The target is a gamma-glutamylcyclotransferase family protein from Bacillaceae.

Target sequence: MHKVFVYGTLRKGGTNEHYLKGASCISNQCWTFGELHDTGFGYPAIKQHPSFKVFGEIYEIDDEQLKLVDELEDYEEGRENNLYDRIKMTVYTNEGEEEVFVYLGRNQLFEKSCLVESGDWLKYLLGE

Starting antibody Fv, numbered sequentially along each chain: VH: QVQLVQSGAEVKKPGASVKVSCKASGYTFTSSYIHWVRQAPGQGLEYMGWINRETGYANYAQKFQGRVTMTRDTSISTVYMEVRRLRSDDTAVYYCATGFLGLDVWGQGTLVTVSS VL: DIVMTQSPSSLSASVGDRVTITCRASQNVRRKLHWYQHEPGKAPKLLIYAADNLEGGVTSRFSGSGSGTDFTLTISTLQPEDFATYYCLQTNYDSLTFGGGTKVDIK

In silico complex, binder last:
Amino acid sequence: MHKVFVYGTLRKGGTNEHYLKGASCISNQCWTFGELHDTGFGYPAIKQHPSFKVFGEIYEIDDEQLKLVDELEDYEEGRENNLYDRIKMTVYTNEGEEEVFVYLGRNQLFEKSCLVESGDWLKYLLGE
Amino acid sequence: QVQLVQSGAEVKKPGASVKVSCKASGYTFTSSYIHWVRQAPGQGLEYMGWINRETGYANYAQKFQGRVTMTRDTSISTVYMEVRRLRSDDTAVYYCATGFLGLDVWGQGTLVTVSS
Amino acid sequence: DIVMTQSPSSLSASVGDRVTITCRASQNVRRKLHWYQHEPGKAPKLLIYAADNLEGGVTSRFSGSGSGTDFTLTISTLQPEDFATYYCLQTNYDSLTFGGGTKVDIK
Repeated sequence: MHKVFVYGTLRKGGTNEHYLKGASCISNQCWTFGELHDTGFGYPAIKQHPSFKVFGEIYEIDDEQLKLVDELEDYEEGRENNLYDRIKMTVYTNEGEEEVFVYLGRNQLFEKSCLVESGDWLKYLLGE
Repeated sequence: QVQLVQSGAEVKKPGASVKVSCKASGYTFTSSYIHWVRQAPGQGLEYMGWINRETGYANYAQKFQGRVTMTRDTSISTVYMEVRRLRSDDTAVYYCATGFLGLDVWGQGTLVTVSS
Repeated sequence: DIVMTQSPSSLSASVGDRVTITCRASQNVRRKLHWYQHEPGKAPKLLIYAADNLEGGVTSRFSGSGSGTDFTLTISTLQPEDFATYYCLQTNYDSLTFGGGTKVDIK
């Protein structure tokens, strides 16, 4: 079982939420440091930054679901041209800290991106 | 409570390199971002850059691009800041710092003296 | 890079005075502006974070205000322990930037 932080299309209410069907939600109100960017391709990415927050959710998923999520995020271990890197990072919840997988955007995703100041993808899509 | 403990003072010749360590200790509630700041004698605070100790990714202020390298060793909760091709004007106290809302935890400082 | 301009660069004041220090950013830094107190031989001390939030354990004589490009640190009633150098720091951009500092000396 793996814990994954989701902050974009995989969130509850997002276009890809079905990838997490049947998974336990560990937290639905959590955050990590970073800038949330609208990539311009219809999905967000986190750019590392010490002063901004990205809000999201933590799910516990099995190896099969992790493989499907990796495919969605265009991540393959050891590959040079991934869109995202999967790495373990600290995510903060109301109950403390969790070390979980986070998909971080690579540089090409930020070339024409814009900052989502709220750090909340679903609120951003609603115009909030 | 988080503490940042830095390596001791160093004396270096121009052209050499220096590597200052910063070890995080204490409790679990800490930012993963460690910042480096220096102050030369008679000068103000100068921001150098940050490293995310969980990912190893670093960002450097423009002045230090190409001369400064930040690395980490997660097994001992330590980050390193290295300045290469030292000049006399690199003489300064070097600080590491961290915090969630601002830099509220600082190391004790490391004096680096560059003298011919 | 973002330039942070502090004014004045130095000032002389008496115990009991109200002291005002300004910081101007060359670009919008939102509210990601923080104030530090620095004494020689000690690490800098955070006073105010995110423009106007008082750091825990800091006396309420310190206050901050502003947003965007113009920010102010105020010491309402100067005390002997407040003679130090004060710095603003912006954290809005990839490269963080300190202001040039304001030295507060006894008159």

All structures and effects here come from comparing computed predictions, not from measurement.

Problem: How does VH H35→L/VL K32→F stack up against the parent sequence on predicted binding?

Solution: Behind it. VH L35 only grazes target P50, where histidine packed. VL F32 still meets target F52 but cannot make lysine's hydrogen bond to the target S51 backbone. VH F100 gains target K53, while both it and VH F29 lose target Y92. Either replacement could be responsible.

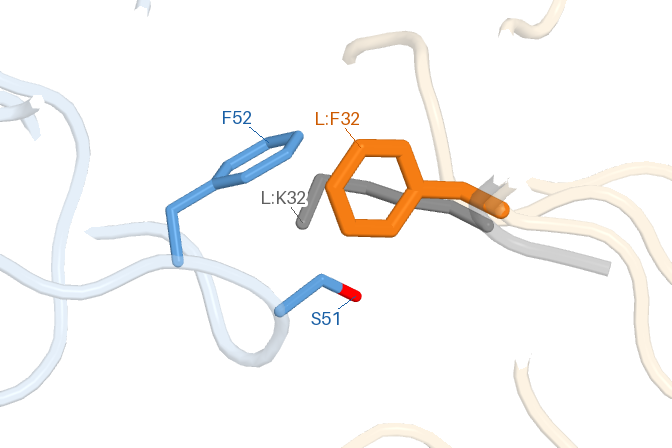
VL K32→F beside target S51 and F52, with the old side chain gray, the new one orange and target residues blue. These views use one predicted model apiece and draw its polar contacts as dashes; the description keeps to bonds found in a majority of the models.

Problem: Suppose someone swaps in VH Y33→D/VL T91→E. Is that a predicted upgrade?

Solution: No, a large downgrade, with no reliable pose. In the parent sequence, VH Y33 packs against target F33, H49 and P50 and hydrogen-bonds to the H49 backbone, while VL T91 bonds to target S51. Carboxylates are costly to bury and probably suit this ring-rich surface poorly.

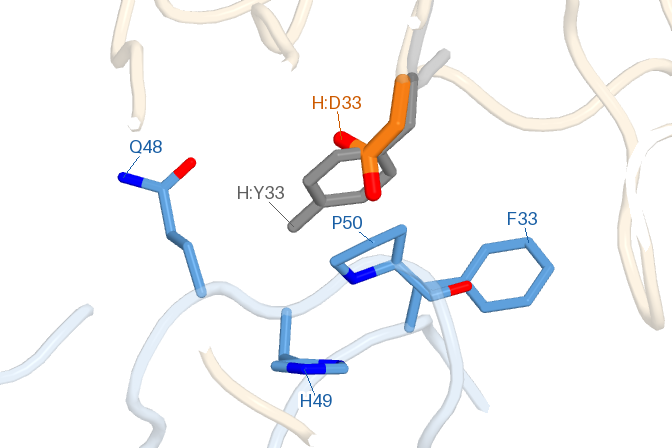
VH Y33→D, overlaid on the parent pose, with target F33, H49 and P50.

Problem: With VH E54→Q/VL T91→A, is the binder predicted to hold the target any differently?

Solution: Yes, it holds on better, and this becomes the parent sequence. In CDR-H2, Q54 keeps glutamate's hydrogen bonds to target T90 and its packing on M89, without the charge. VL A91 gives up the hydroxyl bond to target S51 but retains the backbone bond, and VH W50 gains packing on target H49. A neutral amide may sit more easily on this acidic target, though neither replacement is tested alone.

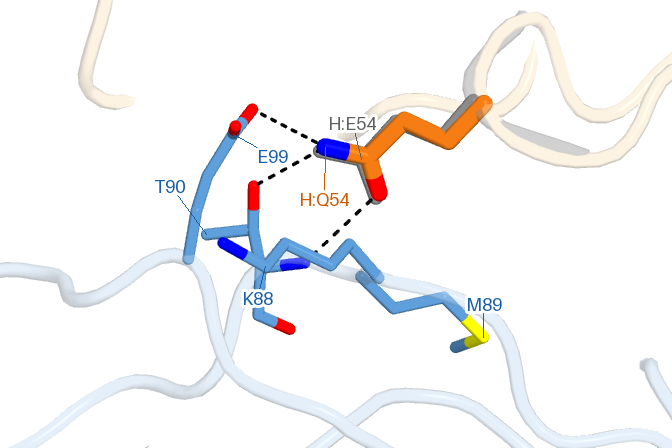
VH E54→Q with target K88, M89, T90 and E99.

Problem: Where do the predictions place VH N52→A/VL R30→H against the parent sequence?

Solution: Far behind, without a dependable pose. Alanine cannot make the hydrogen bond from VH N52 to target Q48. Histidine, shorter than arginine and mostly neutral, is unlikely to keep the salt bridge from VL R30 to target E117.

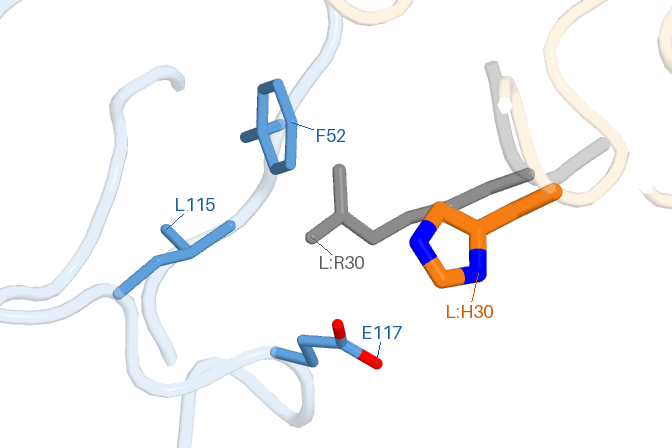
VL R30→H with target F52, L115 and E117.

Problem: Would VH N52→S/VH T55→G/VL K32→F/VL A91→E be an upgrade for predicted binding?

Solution: No, a steep downgrade, and the binder finds no convincing placement. VH N52 and T55 both hydrogen-bond to target Q48 in the parent sequence, so shrinking them together may leave it unpartnered. The VL replacements also remove lysine's bond to target S51 and put a charge beside that serine.

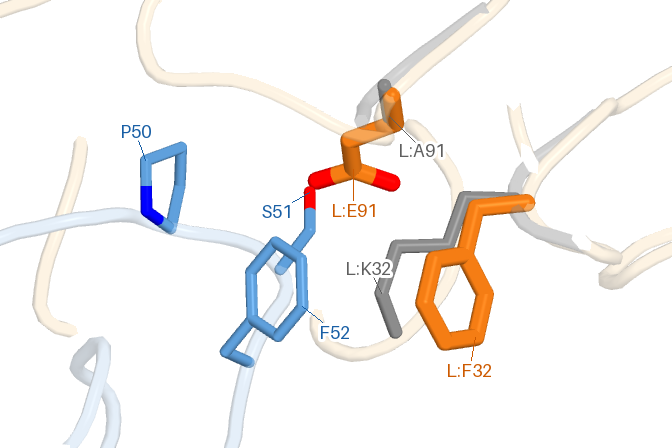
VL K32→F/VL A91→E, overlaid on the parent pose, with target P50, S51 and F52.

Problem: Does VH F29→H/VL R30→N/VL K32→I/VL N92→L change the modelled hold?

Solution: Yes, it loses much of its hold. VH H29 trades packing on target Y92, G96 and E97 for hydrogen bonds to E97. VL N30 loses the salt bridge to target E117, and VL I32 loses the S51 bond and F52 packing. VL L92 gains target F52 and a backbone bond to H49, apparently too little to compensate.

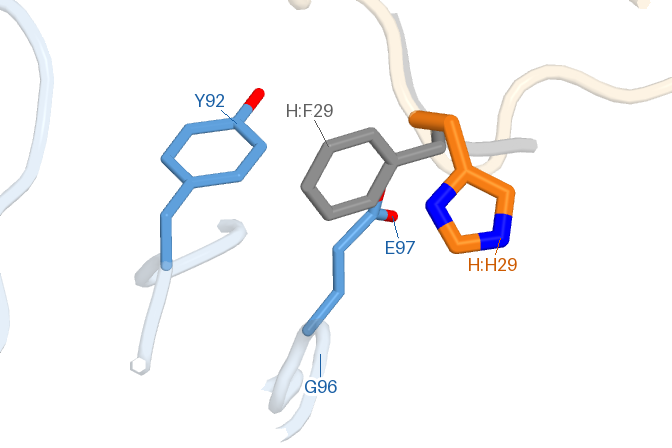
VH F29→H with target Y92, G96 and E97.

Problem: How does VH S32→A/VH N52→T/VL N92→Q/VL Y93→L compare in predicted binding?

Solution: It falls far behind, with no trustworthy pose. VH S32 and VL N92 only brush the target in the parent sequence, and VL Y93 bonds to target H49 through its backbone. That leaves VH N52 as the likeliest cause, since threonine may not reproduce its bond to target Q48.

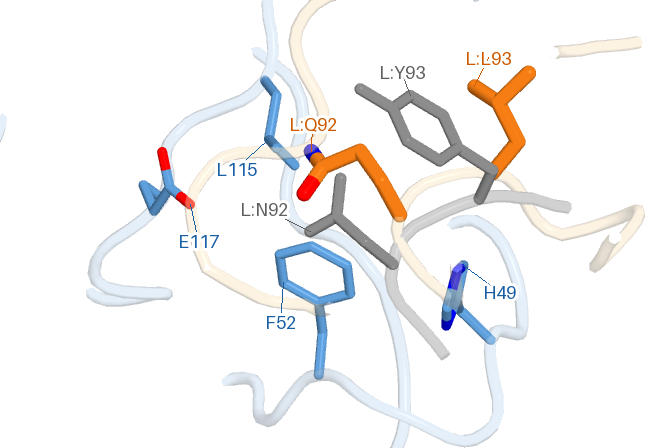
VL N92→Q/VL Y93→L with target H49, F52, L115 and E117.

Problem: Suppose we try VH S31→G/VH S32→G/VH H35→Y/VL R30→Q. Is an upgrade predicted?

Solution: No, a large downgrade that leaves the pose unresolved. Adjacent glycines may loosen CDR-H1, where S31 rests on target F33. Tyrosine may crowd target P50, against which VH H35 fits, and glutamine cannot form a salt bridge with target E117.

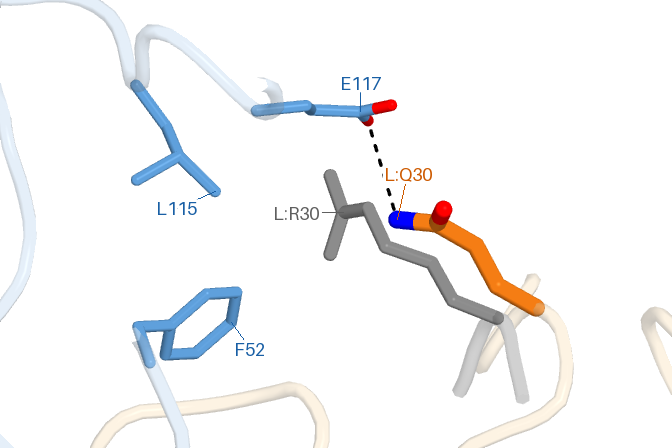
VL R30→Q with target F52, L115 and E117.

Problem: With VH T55→S/VL K32→W, is the predicted hold any different?

Solution: Not really, and the parent sequence stays. VH S55 keeps the hydrogen bond to target Q48 and contact with I87 but, lacking threonine's methyl, stops packing on Q48 and M89. VL W32 packs on target F52 without lysine's bond to S51, and VL R30 loses its packing on target E117. These contacts seem dispensable, or the larger ring offsets their loss.

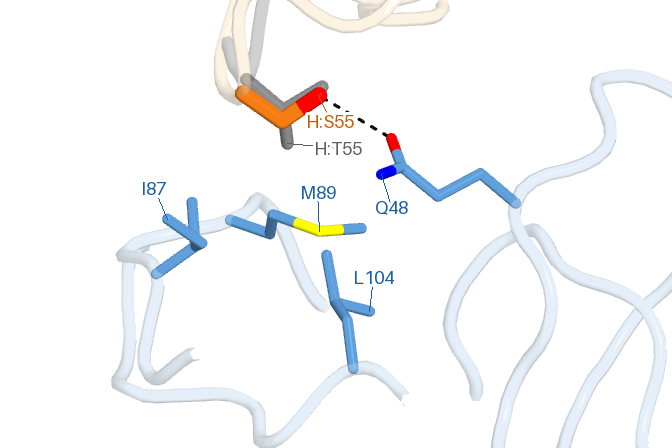
VH T55→S with target Q48, I87, M89 and L104.

Problem: How does VH S31→N/VH T55→S/VL K32→W/VL Y93→A stack up in the predictions?

Solution: Ahead, and it becomes the parent sequence. VH N31 still packs on target F33, VH S55 bonds to Q48, and VL W32 rests on F52. VL A93 keeps its backbone bond to target H49, and VL N92 gains one, although the salt bridge from VL R30 to target E117 disappears. The previous trial points to the added pair, VH S31→N/VL Y93→A, as the difference. Dropping tyrosine's bulk may let CDR-L3 settle against target H49.

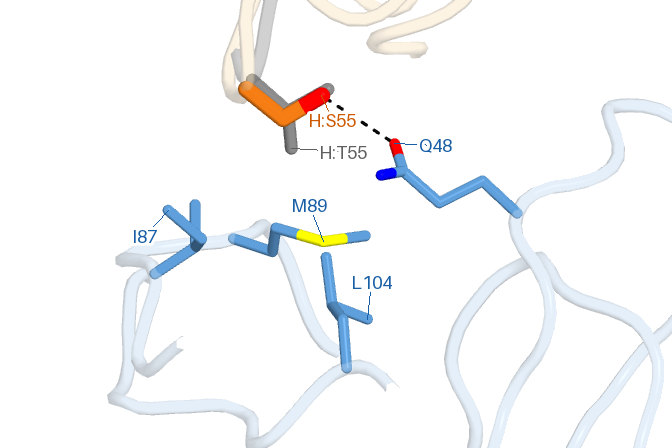
VH T55→S with target Q48, I87, M89 and L104.

Problem: Is VH T30→N/VH Y33→M/VH N52→L/VH Q54→M a predicted upgrade?

Solution: No, a severe downgrade with no credible pose. VH T30 packs on target E97 in the parent sequence. The other replacements strip out the polar groups that bond to target H49, Q48, T90 and E99, and hydrophobic bulk is probably no substitute.

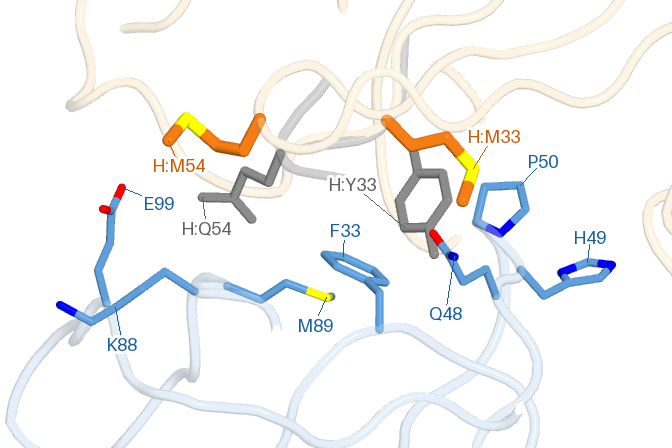
VH Y33→M/VH Q54→M, overlaid on the parent pose, with target F33, Q48, H49, P50, M89 and E99.

Problem: If we swap in VH S55→D/VL A91→G, does the computed hold change?

Solution: Yes, it loses hold sharply, and the placement is uncertain. Aspartate puts a charge where serine's hydroxyl bonds to target Q48. Glycine could still make the backbone bond to target S51 but may leave CDR-L3 too flexible.

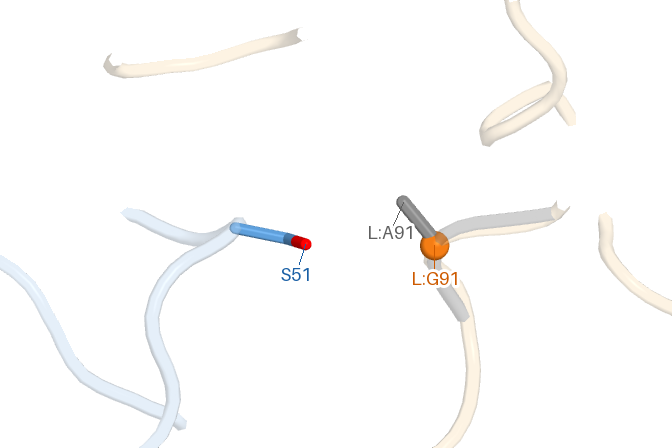
VL A91→G, overlaid on the parent pose, with target S51.

Problem: Where does VH Y33→D/VL W32→Q/VL D94→G/VL L96→F stand on predicted binding?

Solution: Far behind, with no reliable pose. It removes the rings of VH Y33, against target F33, H49 and P50, and VL W32, against target F52. Losing VL D94 relieves repulsion from target E35 but sacrifices a salt bridge to K47. VL L96 only grazes target P50, and a larger ring there evidently offers no rescue.

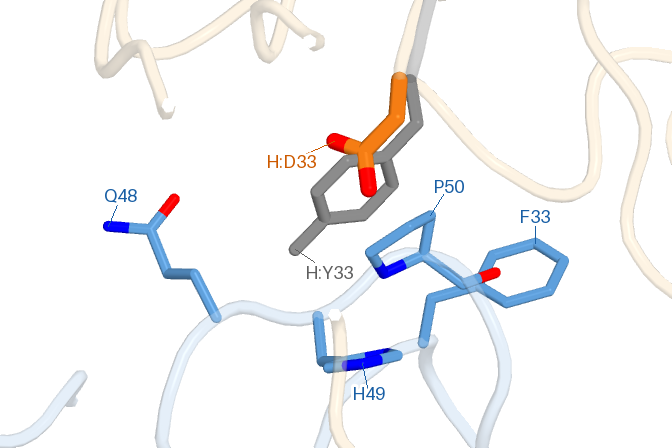
VH Y33→D, overlaid on the parent pose, with target F33, Q48, H49 and P50.

Problem: Suppose someone swaps in VH N31→I/VH L101→Y. Is that an upgrade for modelled binding?

Solution: Yes, an upgrade, and it becomes the parent sequence. VH I31 gives up packing on target F33 and only skims Y92. In CDR-H3, Y101 brushes target K53, where leucine had no lasting contact. Such light contacts do not explain the gain.

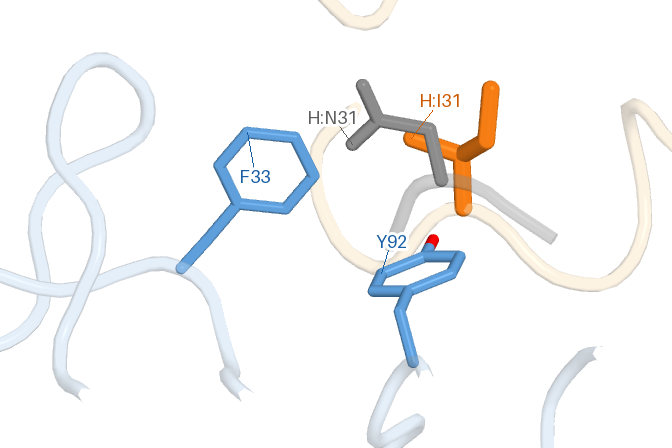
VH N31→I with target F33 and Y92.

Problem: Is VH Y33→L/VL A93→T expected to hold the target any differently?

Solution: Yes, far less well, and no dependable pose emerges. VH Y33 now packs on target F33, Q48, H49, P50 and M89, and leucine has neither its flat ring nor its hydroxyl. Branched VL T93 might also disturb the backbone bond to target H49.

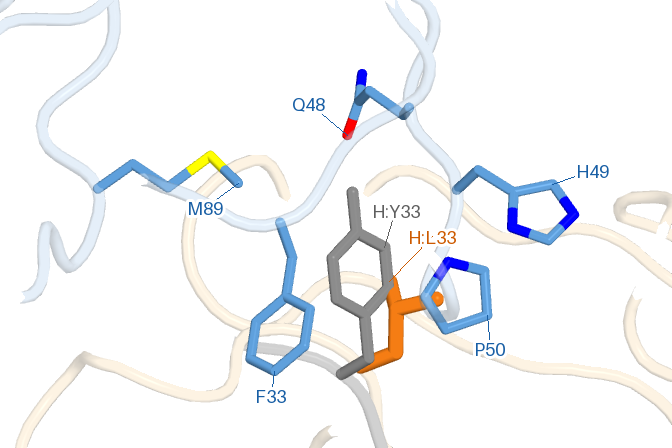
VH Y33→L, overlaid on the parent pose, with target F33, Q48, H49, P50 and M89.

Problem: How does VH T30→P/VH N52→I/VH R53→N/VH Y57→S stack up on predicted binding?

Solution: Far behind, without a convincing pose. Target Q48 stands to lose both its bond from VH N52 and its packing from VH Y57. Proline may distort CDR-H1, where the T30 backbone bonds to target T90. VH R53 has no persistent contact to lose.

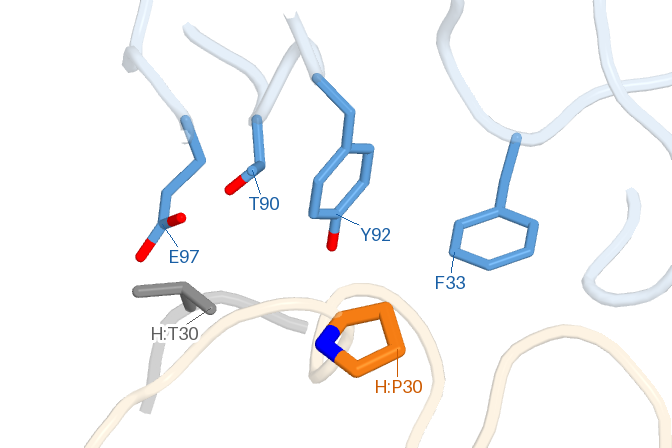
VH T30→P, overlaid on the parent pose, with target F33, T90, Y92 and E97.

Problem: Would VH Y33→F/VL N92→E be a predicted upgrade?

Solution: No, a downgrade, though a pose survives. Phenylalanine keeps most of tyrosine's packing but loses target Q48 and the hydrogen bond to the H49 backbone. VL E92 retains its own backbone bond to H49 but brings a negative charge near target E35. Either cost could outweigh the new packing of VH Y101 on target K53.

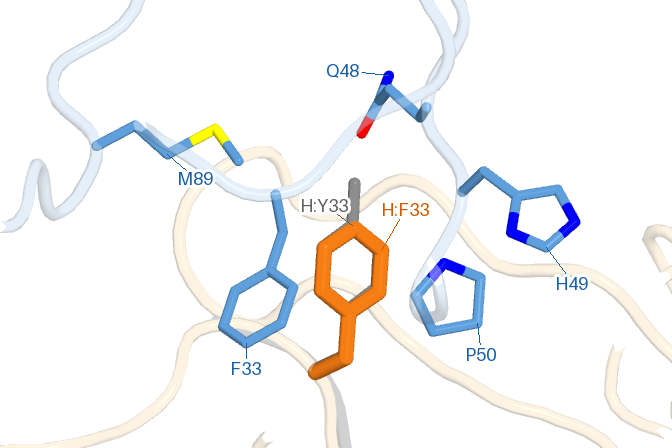
VH Y33→F with target F33, Q48, H49, P50 and M89.

The best design carries VH S31→I/E54→Q/T55→S/L101→Y and VL K32→W/T91→A/Y93→A. It is predicted to bind far better than the start, with a confidently modelled interface.

Final sequence: VH: QVQLVQSGAEVKKPGASVKVSCKASGYTFTISYIHWVRQAPGQGLEYMGWINRQSGYANYAQKFQGRVTMTRDTSISTVYMEVRRLRSDDTAVYYCATGFYGLDVWGQGTLVTVSS VL: DIVMTQSPSSLSASVGDRVTITCRASQNVRRWLHWYQHEPGKAPKLLIYAADNLEGGVTSRFSGSGSGTDFTLTISTLQPEDFATYYCLQANADSLTFGGGTKVDIK

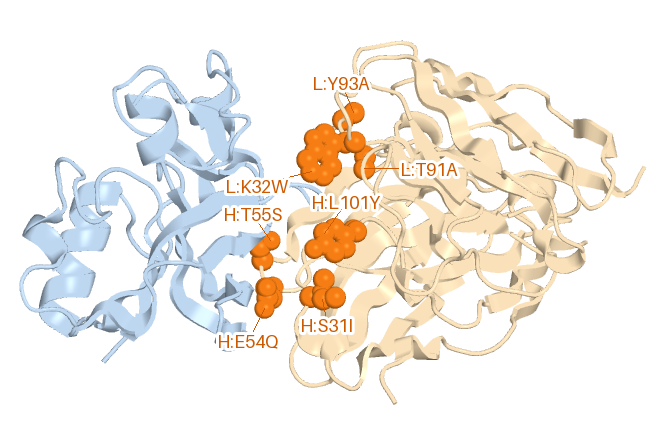
The final complex, with the target pale blue, the binder pale orange and side chains that differ from the start as orange spheres.

The predictions favor a binder built around the target loop from Q48 to F52. Keep tyrosine at VH 33, for its packing and its bond to the H49 backbone, and asparagine at VH 52, for Q48. Every variant changing either fares worse, although always alongside other replacements. A small hydroxyl side chain at VH 55 also serves Q48, and neutral glutamine at VH 54 suits target T90 and E99.

Rings supply much of the modelled packing: VH H35 and W50 on target P50, VH Y57 on Q48, VH F100 on W31, F33 and Y92, and VL W32 on F52. VL 91 to 93 bind target S51 and H49 through their backbone, so alanine suffices at 91 and 93. VL D94 pairs with target K47, while the salt bridge to target E117 appears expendable.

The predictions disfavor variants that add acidic residues at VH 33 or 55 or VL 91 or 92, put glycines in the contacting loops, or trade the central hydrogen-bonding side chains for hydrophobic ones.